# Fitting a nanobody to a PH domain

An arginine reaches out from a loop in the PH domain of rat PH and SEC7 domain-containing protein 1, offering a binder both a positive charge and a long stem to rest against. That loop, a face of beta strands and a second, partly acidic loop made up the target site for a series of nanobody mutants. All structures and binding outcomes here were predicted by computer, and none was measured.

Target sequence: AVYKHGALVRKVHADPDCRKTPRGKRGWKSFHGILKGMILYLQKEEYQPGKALSEAELKNAISIHHALATRASDYSKRPHVFYLRTADWRVFLFQAPSLEQMQSWITRINVVAA

Starting nanobody: QVQLVETGGGLVQPGGSLRLSCTASGFTFRGYMMNWVRQAPGKGLEWLSSILGEYGMPTYADSVKGRFTISRDNAKNTLYLQMNSLQPDDTAVYFCARGEGFGSIDSFDYWGQGTQVTVSS

Folding the sequences together gives this model.
């Protein structure tokens, strides 16, 4: 079952050729986020209800099993930012479109991860 | 050279409508999230709306949700803002800007020159 979907922007690793990367894409990328089962999928396509999602098609998938999402209170460069800490000790930084959406993402992720 | 050019501003009466356009050149338009931002007289920049590049997904600030509609035509390299139910406090210079972030104005790297919208009796 899909628990939530919507726009997210995720912090990505710096490009080794930063001088060639357009500044508007530097460090962050936008995605359609889809929380389904124990997985957060990040894809370019808008979610379409009724269309089956193949896990093989989604290379940016993040397991949220035993993960924790928290507001990034210490991150002041952007509003509505939250951390996602996964069971394998990776930390992702996401921006949601609004405070309401950030809180919703945090709540939905943590309910599924519990 | 990246260039963004806004058009469609003007004088309108309260309750009226305007449609702004932003023509983009010098980059692969469909690959970038695009934004509308305004600056009212004597005020700071206010983020209004964003739309994702490839397939679109509009987002809006609460102040304009329900009244403004962002859209894009990737074949024409054009970003739009349809503004309905305009009120005097919507008077501002309206900018289109390129950048990946919701309301993260400091992260926007290219800006148009702006187009003036004036809502007045």
């Amino acid at each position: 079952a899909v628990y939530k979907h919507g726009a997210l922007v995720r912090k990505v690793h710096a490009d080794p050729d930063c001088r060639k990367t357009p500044r508007g894409k530097r460090g962050w990328k936008s995605f359609h986020g889809i929380l389904k089962g124990m997985i957060l999928y990040l894809q370019k396509e808008e979610y379409q209800p009724g269309k089956a999602l193949s896990e093989a098609e989604l290379k940016n998938a993040i397991s949220i099993h035993h993960a924790l999402a928290t507001r990034a209170s210490d991150y002041s460069k952007r509003p509505h930012v939250f951390y996602l800490r996964t069971a394998d000790w990776r930390v992702f930084l996401f921006q949601a479109p609004s405070l309401e959406q950030m809180q919703s993402w945090i709540t939905r992720i943590n309910v599924v991860a519990a | 050279q990246v260039q963004l050019v806004e058009t469609g501003g003007g004088l309108v009466q309260p309750g009226g409508s305007l449609r702004l356009s932003c023509t983009a050149s010098g980059f692969t338009f469909r690959g970038y999230m695009m934004n509308w931002v305004r600056q009212a007289p004597g005020k700071g920049l206010e983020w209004l709306s964003s739309i994702l590049g490839e397939y679109g997904m509009p987002t809006y600030a609460d102040s304009v949700k329900g009244r403004f509609t962002i859209s894009r035509d990737n074949a024409k390299n054009t970003l739009y803002l349809q503004m309905n139910s305009l009120q005097p406090d919507d008077t501002a210079v309206y900018f289109c800007a390129r950048g990946e972030g919701f309301g993260s104005i400091d992260s926007f790297d290219y800006w148009g020159q702006g187009t003036q919208v004036t809502v007045s009796s």

Residues are numbered sequentially along each chain, not by an antibody scheme. All mutations were in the nanobody's binding loops, CDR1 to CDR3, and each mutant was built on and compared with the best design so far.

## 1. E54A/Y55N

In CDR2, Glu54 had no steady target contact, while Tyr55 lay against the target's Lys44 and Glu45. Under E54A/Y55N, predicted affinity went up, and both mutations were carried forward.

Ala54 rested on target Glu45, and Asn55 grazed target Glu46. Elsewhere, binder Arg30 gained a salt bridge to Glu45, and binder Leu52 left target Ser30. Removing a negative charge near two glutamates probably helped, though neither mutation was tried alone.

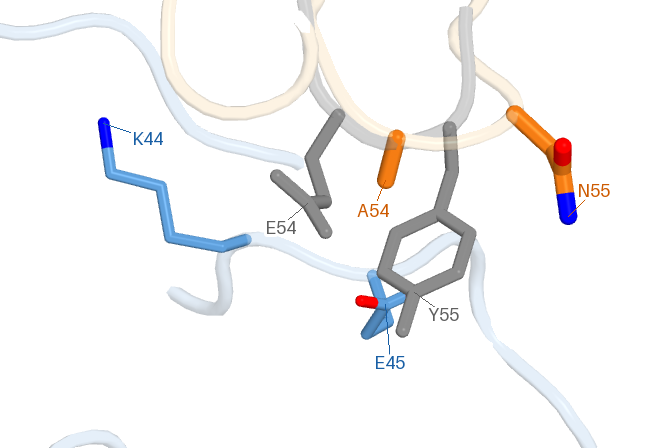
E54A/Y55N beside target Lys44 and Glu45, with old side chains gray, new ones orange and target residues blue. The close-ups each come from a single predicted structure, whose polar contacts are dashed; a bond that most other predictions lack is treated as absent in the text.

## 2. G101Y/F102L

In CDR3, Gly101 brushed target Val9, Arg78 and Gln95. Its neighbor Phe102 nestled among target Ala7, Leu8, Val9, Gln95, Ala96 and Pro97, its backbone hydrogen-bonded to Gln95. With G101Y/F102L, the nanobody was predicted to bind far less readily.

The mutant could not be placed reliably on the target. Tyrosine may have crowded the glycine's space, or leucine may have covered too little of the largely nonpolar patch.

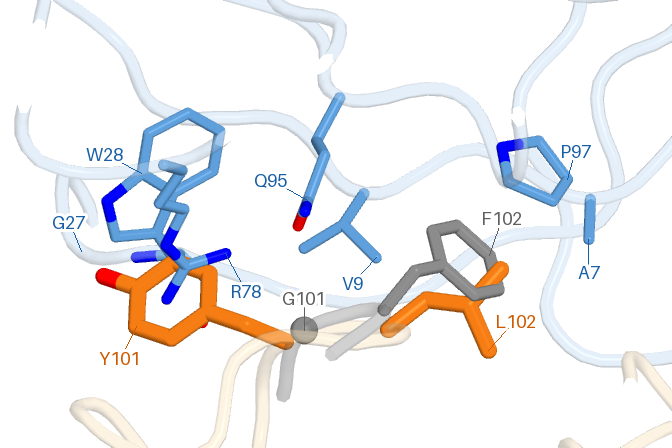
G101Y/F102L overlaid on the earlier pose, near target Val9, Arg78 and Gln95.

## 3. F29V/E100L

Binder Phe29 made no lasting target contact. Binder Glu100 lay against target Trp28 and Lys29, hydrogen-bonded to the side chain and backbone of target Ser30, and bonded to target Arg78 through its own backbone. Relative to the best design so far, computed affinity was sharply lowered.

No trustworthy complex emerged. Leucine cannot make glutamate's side-chain hydrogen bonds, a plausible cause, although F29V could also have unsettled CDR1.

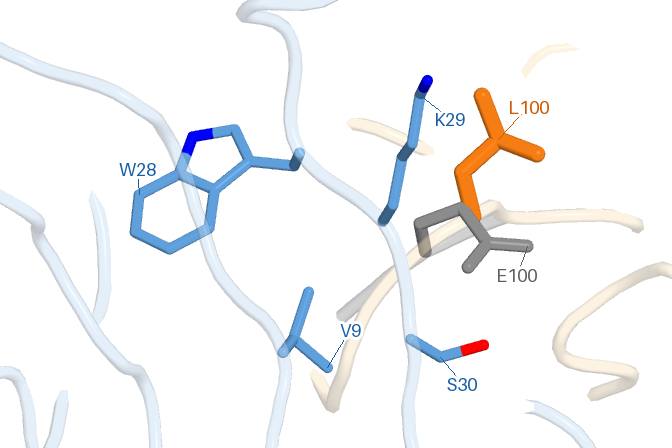
E100L overlaid on the earlier pose, near target Trp28, Lys29 and Ser30.

## 4. S104A/S107E

In CDR3, Ser104 leaned on target Arg78 and hydrogen-bonded to target Gln95, while Ser107 hydrogen-bonded to that same arginine. The predicted verdict on S104A/S107E was beneficial, and both mutations were kept.

Ala104 stayed against Arg78 without the Gln95 bond, and Glu107 formed a salt bridge with the arginine. Giving that positive charge a negative partner is the likeliest explanation, though alanine may have contributed.

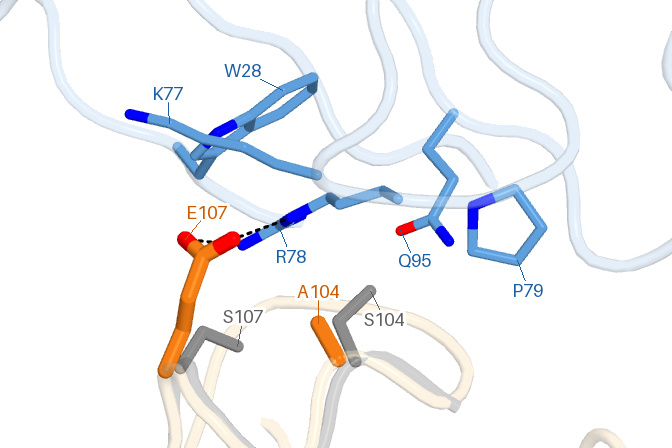
S104A/S107E with target Lys77, Arg78 and Gln95.

## 5. R30H/F102Y

Binder Arg30 was paired with target Glu45, and binder Phe102 covered the patch around target Val9. Under R30H/F102Y, modelled affinity went down.

His30 made no steady contact. Tyr102 kept the backbone hydrogen bond and much of the packing but lost target Ala7 and Leu8. Histidine is shorter than arginine and usually neutral, while tyrosine brings a hydroxyl to a greasy surface, so either could have hurt.

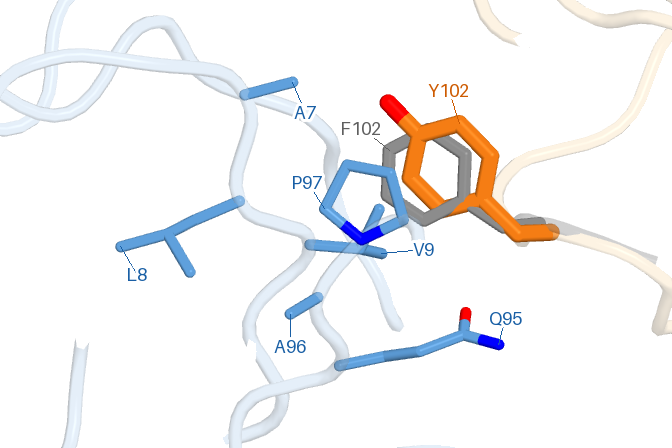
F102Y with target Ala7, Leu8, Val9 and Gln95.

## 6. F102L/A104D

Binder Phe102 occupied its nonpolar patch, and binder Ala104 touched target Arg78. Carrying F102L/A104D, the nanobody was expected to bind much less readily.

Its position on the target was too uncertain to read contacts. Both mutants containing F102L fared badly, which casts suspicion on losing the ring, but aspartate may also have been costly to bury, even near an arginine.

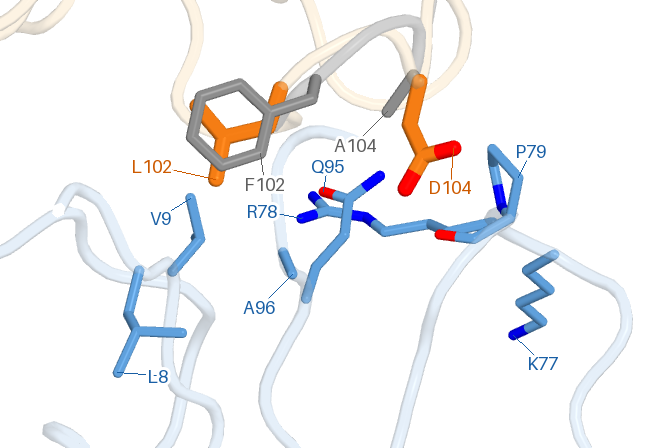
F102L/A104D overlaid on the earlier pose, near target Val9, Arg78 and Gln95.

## 7. G31P/A54F

Binder Gly31 skimmed target Lys44, and binder Ala54 now only brushed target Lys44 and Glu45. Predicted affinity was neither clearly raised nor lowered, so the best design so far stood.

Pro31 had no steady contact, while Phe54 settled against both target residues. There seemed to be room for a ring here, but the extra contact brought no net gain alongside the proline.

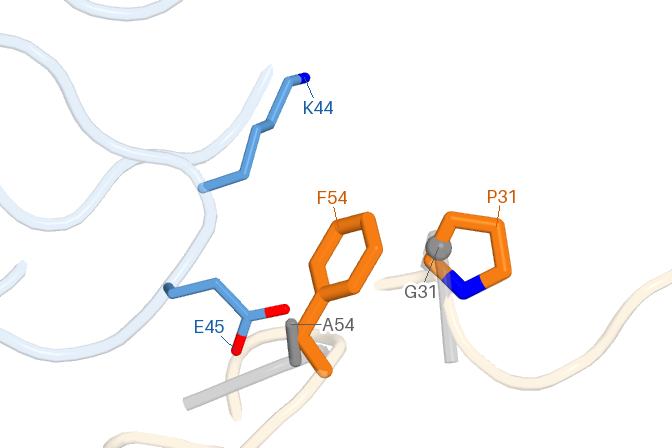
G31P/A54F beside target Lys44 and Glu45.

## 8. N55S/M57Y

In CDR2, Asn55 lightly touched target Glu45 and Glu46, and Met57 lay over target Gly6, Ala7 and His32. The prediction judged N55S/M57Y beneficial, making this the best design so far.

Ser55 packed against both glutamates and made a backbone-to-backbone hydrogen bond with target Lys44, which binder Ala54 now also pressed against. Tyr57 kept methionine's partners. The small serine may have let the loops draw closer, and a flat ring may suit the surface over glycine and alanine; their contributions were not separated.

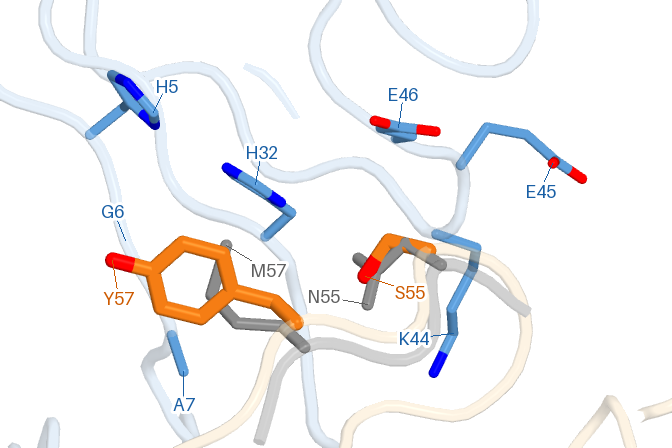
N55S/M57Y with target Gly6, Ala7, His32 and Lys44 to Glu46.

## 9. A54D/E107I

Binder Ala54 sat against target Lys44 and Glu45, and binder Glu107 was paired with target Arg78. Under A54D/E107I, predicted affinity went down steeply.

Asp54 retained only Glu45, Ile107 scarcely reached Arg78, and binder Arg30 lost its bridge to Glu45. The damage probably came from both sides, with an acid returning beside the acidic loop as another was taken from the arginine.

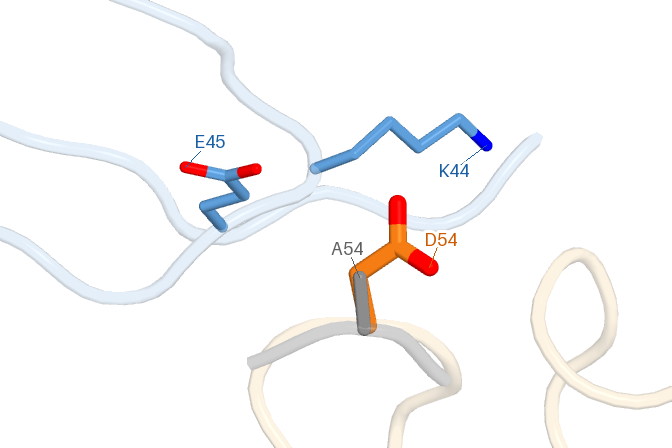
A54D beside target Lys44 and Glu45.

## 10. M33F/A104V

Met33 in CDR1 contacted target Val9 and Ser30, while Ala104 in CDR3 rested on target Arg78. With M33F/A104V, the modelled nanobody bound far less readily.

Phe33 kept Ser30 but lost Val9, and Val104 stayed on Arg78. Binder Ala54 also came away from target Lys44 and Glu45, and binder Phe102 from target Ala7. Such scattered losses suggest that added bulk shifted how the nanobody sat.

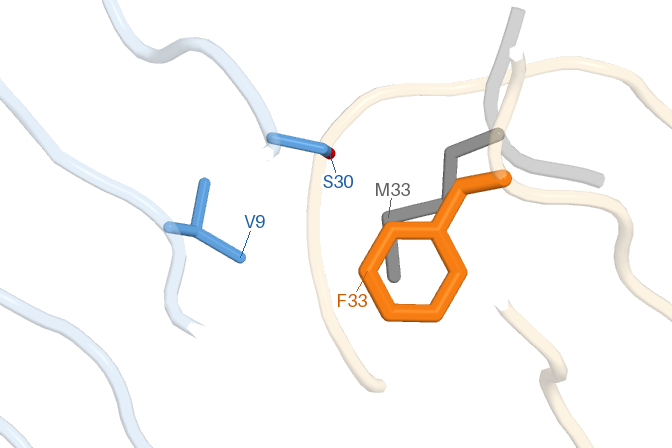
M33F with target Val9 and Ser30.

## 11. L52K/E107Q

Binder Leu52 lay against target Ala7 and His32, and binder Glu107 bridged to target Arg78. Compared with the best design so far, expected affinity was greatly lowered.

The prediction offered no dependable arrangement of the pair. Lysine probably put a charge where nonpolar packing was needed, while neutral glutamine could not preserve the salt bridge.

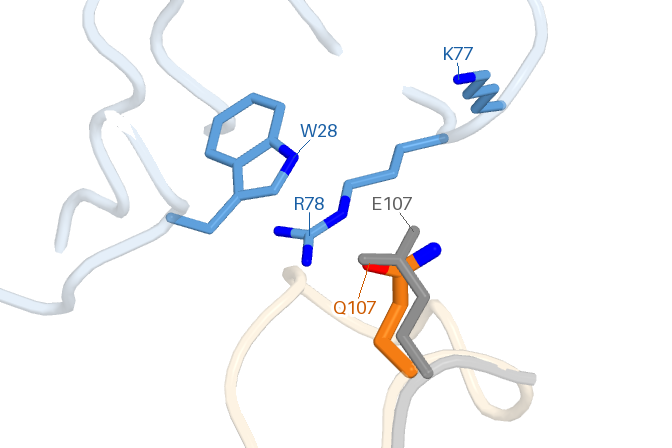
E107Q overlaid on the earlier pose, near target Trp28, Lys77 and Arg78.

## 12. S55R/Y57L

Binder Ser55 bonded to the backbone of target Lys44 and touched the glutamates beside it, while binder Tyr57 covered target Gly6, Ala7 and His32. The computed verdict on S55R/Y57L was detrimental.

Arg55 gained a salt bridge to target Glu46 but lost the backbone bond, and Leu57 kept tyrosine's partners. Binder Leu52 picked up target Phe31, while binder Ala54 and Phe102 lost target Lys44 and Leu8, respectively. The new charge pair apparently could not offset a looser fit, the missing ring, or both.

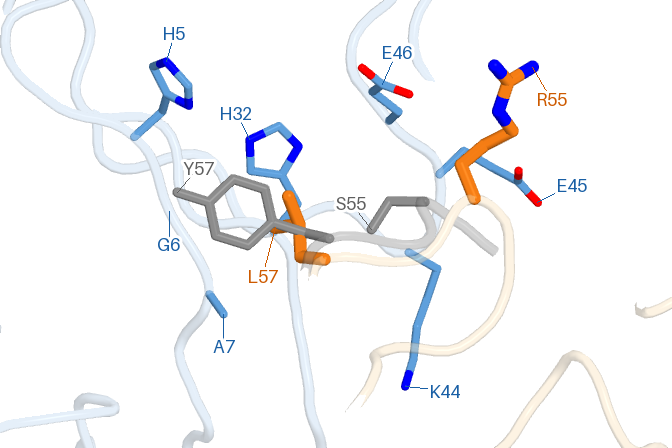
S55R/Y57L with target Gly6, Ala7, His32, Lys44 and Glu46.

## 13. R30Y/A54L

Binder Arg30 held its salt bridge to target Glu45, and binder Ala54 touched target Lys44 and Glu45. Under R30Y/A54L, predicted affinity fell.

Leu54 preserved alanine's contacts, whereas Tyr30 found no steady partner. That makes the lost salt bridge the more likely cause.

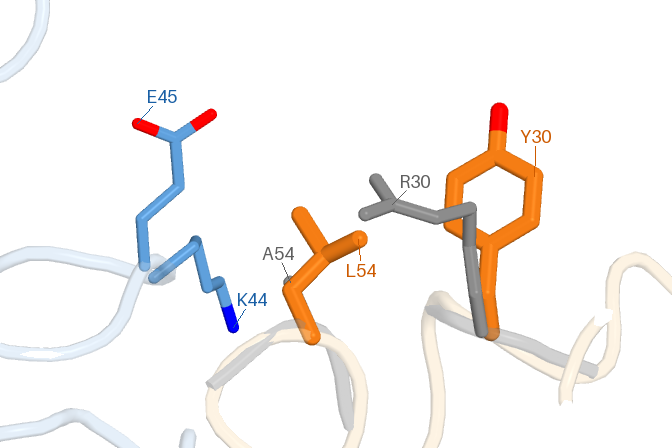
R30Y/A54L beside target Lys44 and Glu45.

## 14. E100V/A104W

Binder Glu100 rested on target Trp28 and hydrogen-bonded to target Ser30 and Arg78, with binder Ala104 also against that arginine. Bearing E100V/A104W, the nanobody was predicted to bind much less readily.

No reliable binding geometry was found. Valine, like leucine earlier, has no polar side chain to offer Ser30, and tryptophan may have been too large for alanine's place.

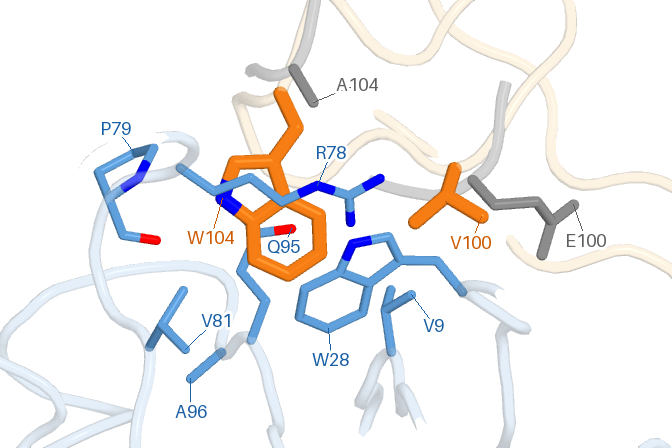
E100V/A104W overlaid on the earlier pose, near target Trp28, Arg78 and Gln95.

## 15. R30G/A54F

Binder Arg30 and Ala54 both met target Glu45, with the alanine also on target Lys44. Against the best design so far, modelled affinity was lowered.

Gly30 made no stable contact, and Phe54 touched only Lys44. Since A54F had been tolerated in mutant 7, losing the arginine seems the larger problem, although CDR2 had changed in between.

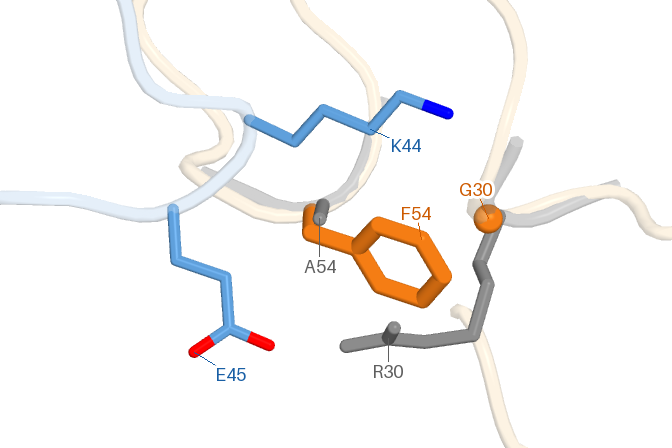
R30G/A54F beside target Lys44 and Glu45.

## 16. R30S/S55L

Binder Arg30 paired with target Glu45, and binder Ser55 lay along the same loop, backbone-bonded to target Lys44. The R30S/S55L mutant was computed to be detrimental.

The salt bridge and backbone bond both disappeared, though Leu55 still touched target Glu45 and Glu46. Binder Ala54 lost Lys44, and binder Leu52 traded target His32 for target Ser30. As in mutant 12, a larger residue at 55 may have held the backbones apart, here compounding the lost charge.

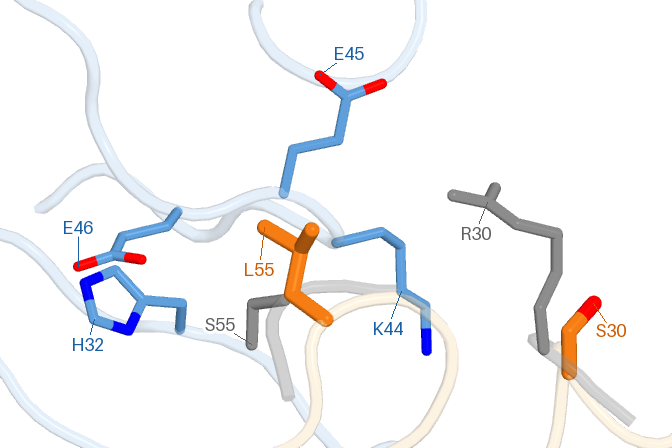
R30S/S55L with target His32, Lys44, Glu45 and Glu46.

## 17. Y57R/F102M

Binder Tyr57 covered target Gly6, Ala7 and His32, and binder Phe102 filled the adjoining patch around target Val9. Under Y57R/F102M, predicted affinity dropped sharply.

The complex was too uncertain for contacts to explain why. Replacing two rigid rings with flexible chains, one of them charged, plausibly weakened packing across the strands.

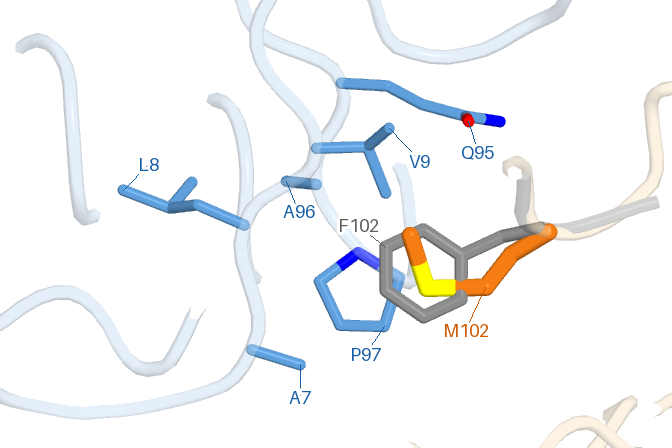
F102M overlaid on the earlier pose, near target Ala7 to Val9 and Gln95 to Pro97.

## The best design and what the target wants

Mutant 8 was the best overall, differing from the start by E54A/Y55S/M57Y/S104A/S107E. Its predicted binding was far better than the starting nanobody's, with moderate confidence in the modelled interface.

Final nanobody: QVQLVETGGGLVQPGGSLRLSCTASGFTFRGYMMNWVRQAPGKGLEWLSSILGASGYPTYADSVKGRFTISRDNAKNTLYLQMNSLQPDDTAVYFCARGEGFGAIDEFDYWGQGTQVTVSS

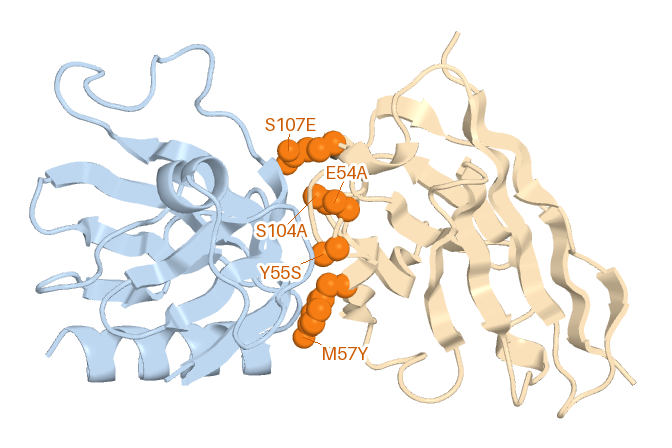
The whole final complex, with the target pale blue, the nanobody pale orange and side chains that differ from the start as orange spheres.

Because mutations came in pairs, preferences at single positions remain inferences. Over the target's strands, the predictions favored phenylalanine at binder position 102 and glutamate at 100, hydrogen-bonded to target Ser30. Binder Met33, Leu52 and Tyr57 supplied uncharged packing nearby, while binder Thr59, which touched target Pro97, was never varied.

At the target's loops, the predictions favored complementary charges, with binder Arg30 facing target Glu45 and binder Glu107 facing target Arg78. Small binder residues went with them: alanine at 104, serine at 55 and alanine at 54, where a ring was also tolerated once.

The changes to avoid, by these predictions, were breaking either salt bridge, replacing Phe102, making position 100 nonpolar, putting an acid at 54, adding positive charge at 52 or 57, and adding bulk at 33, 55 or 104.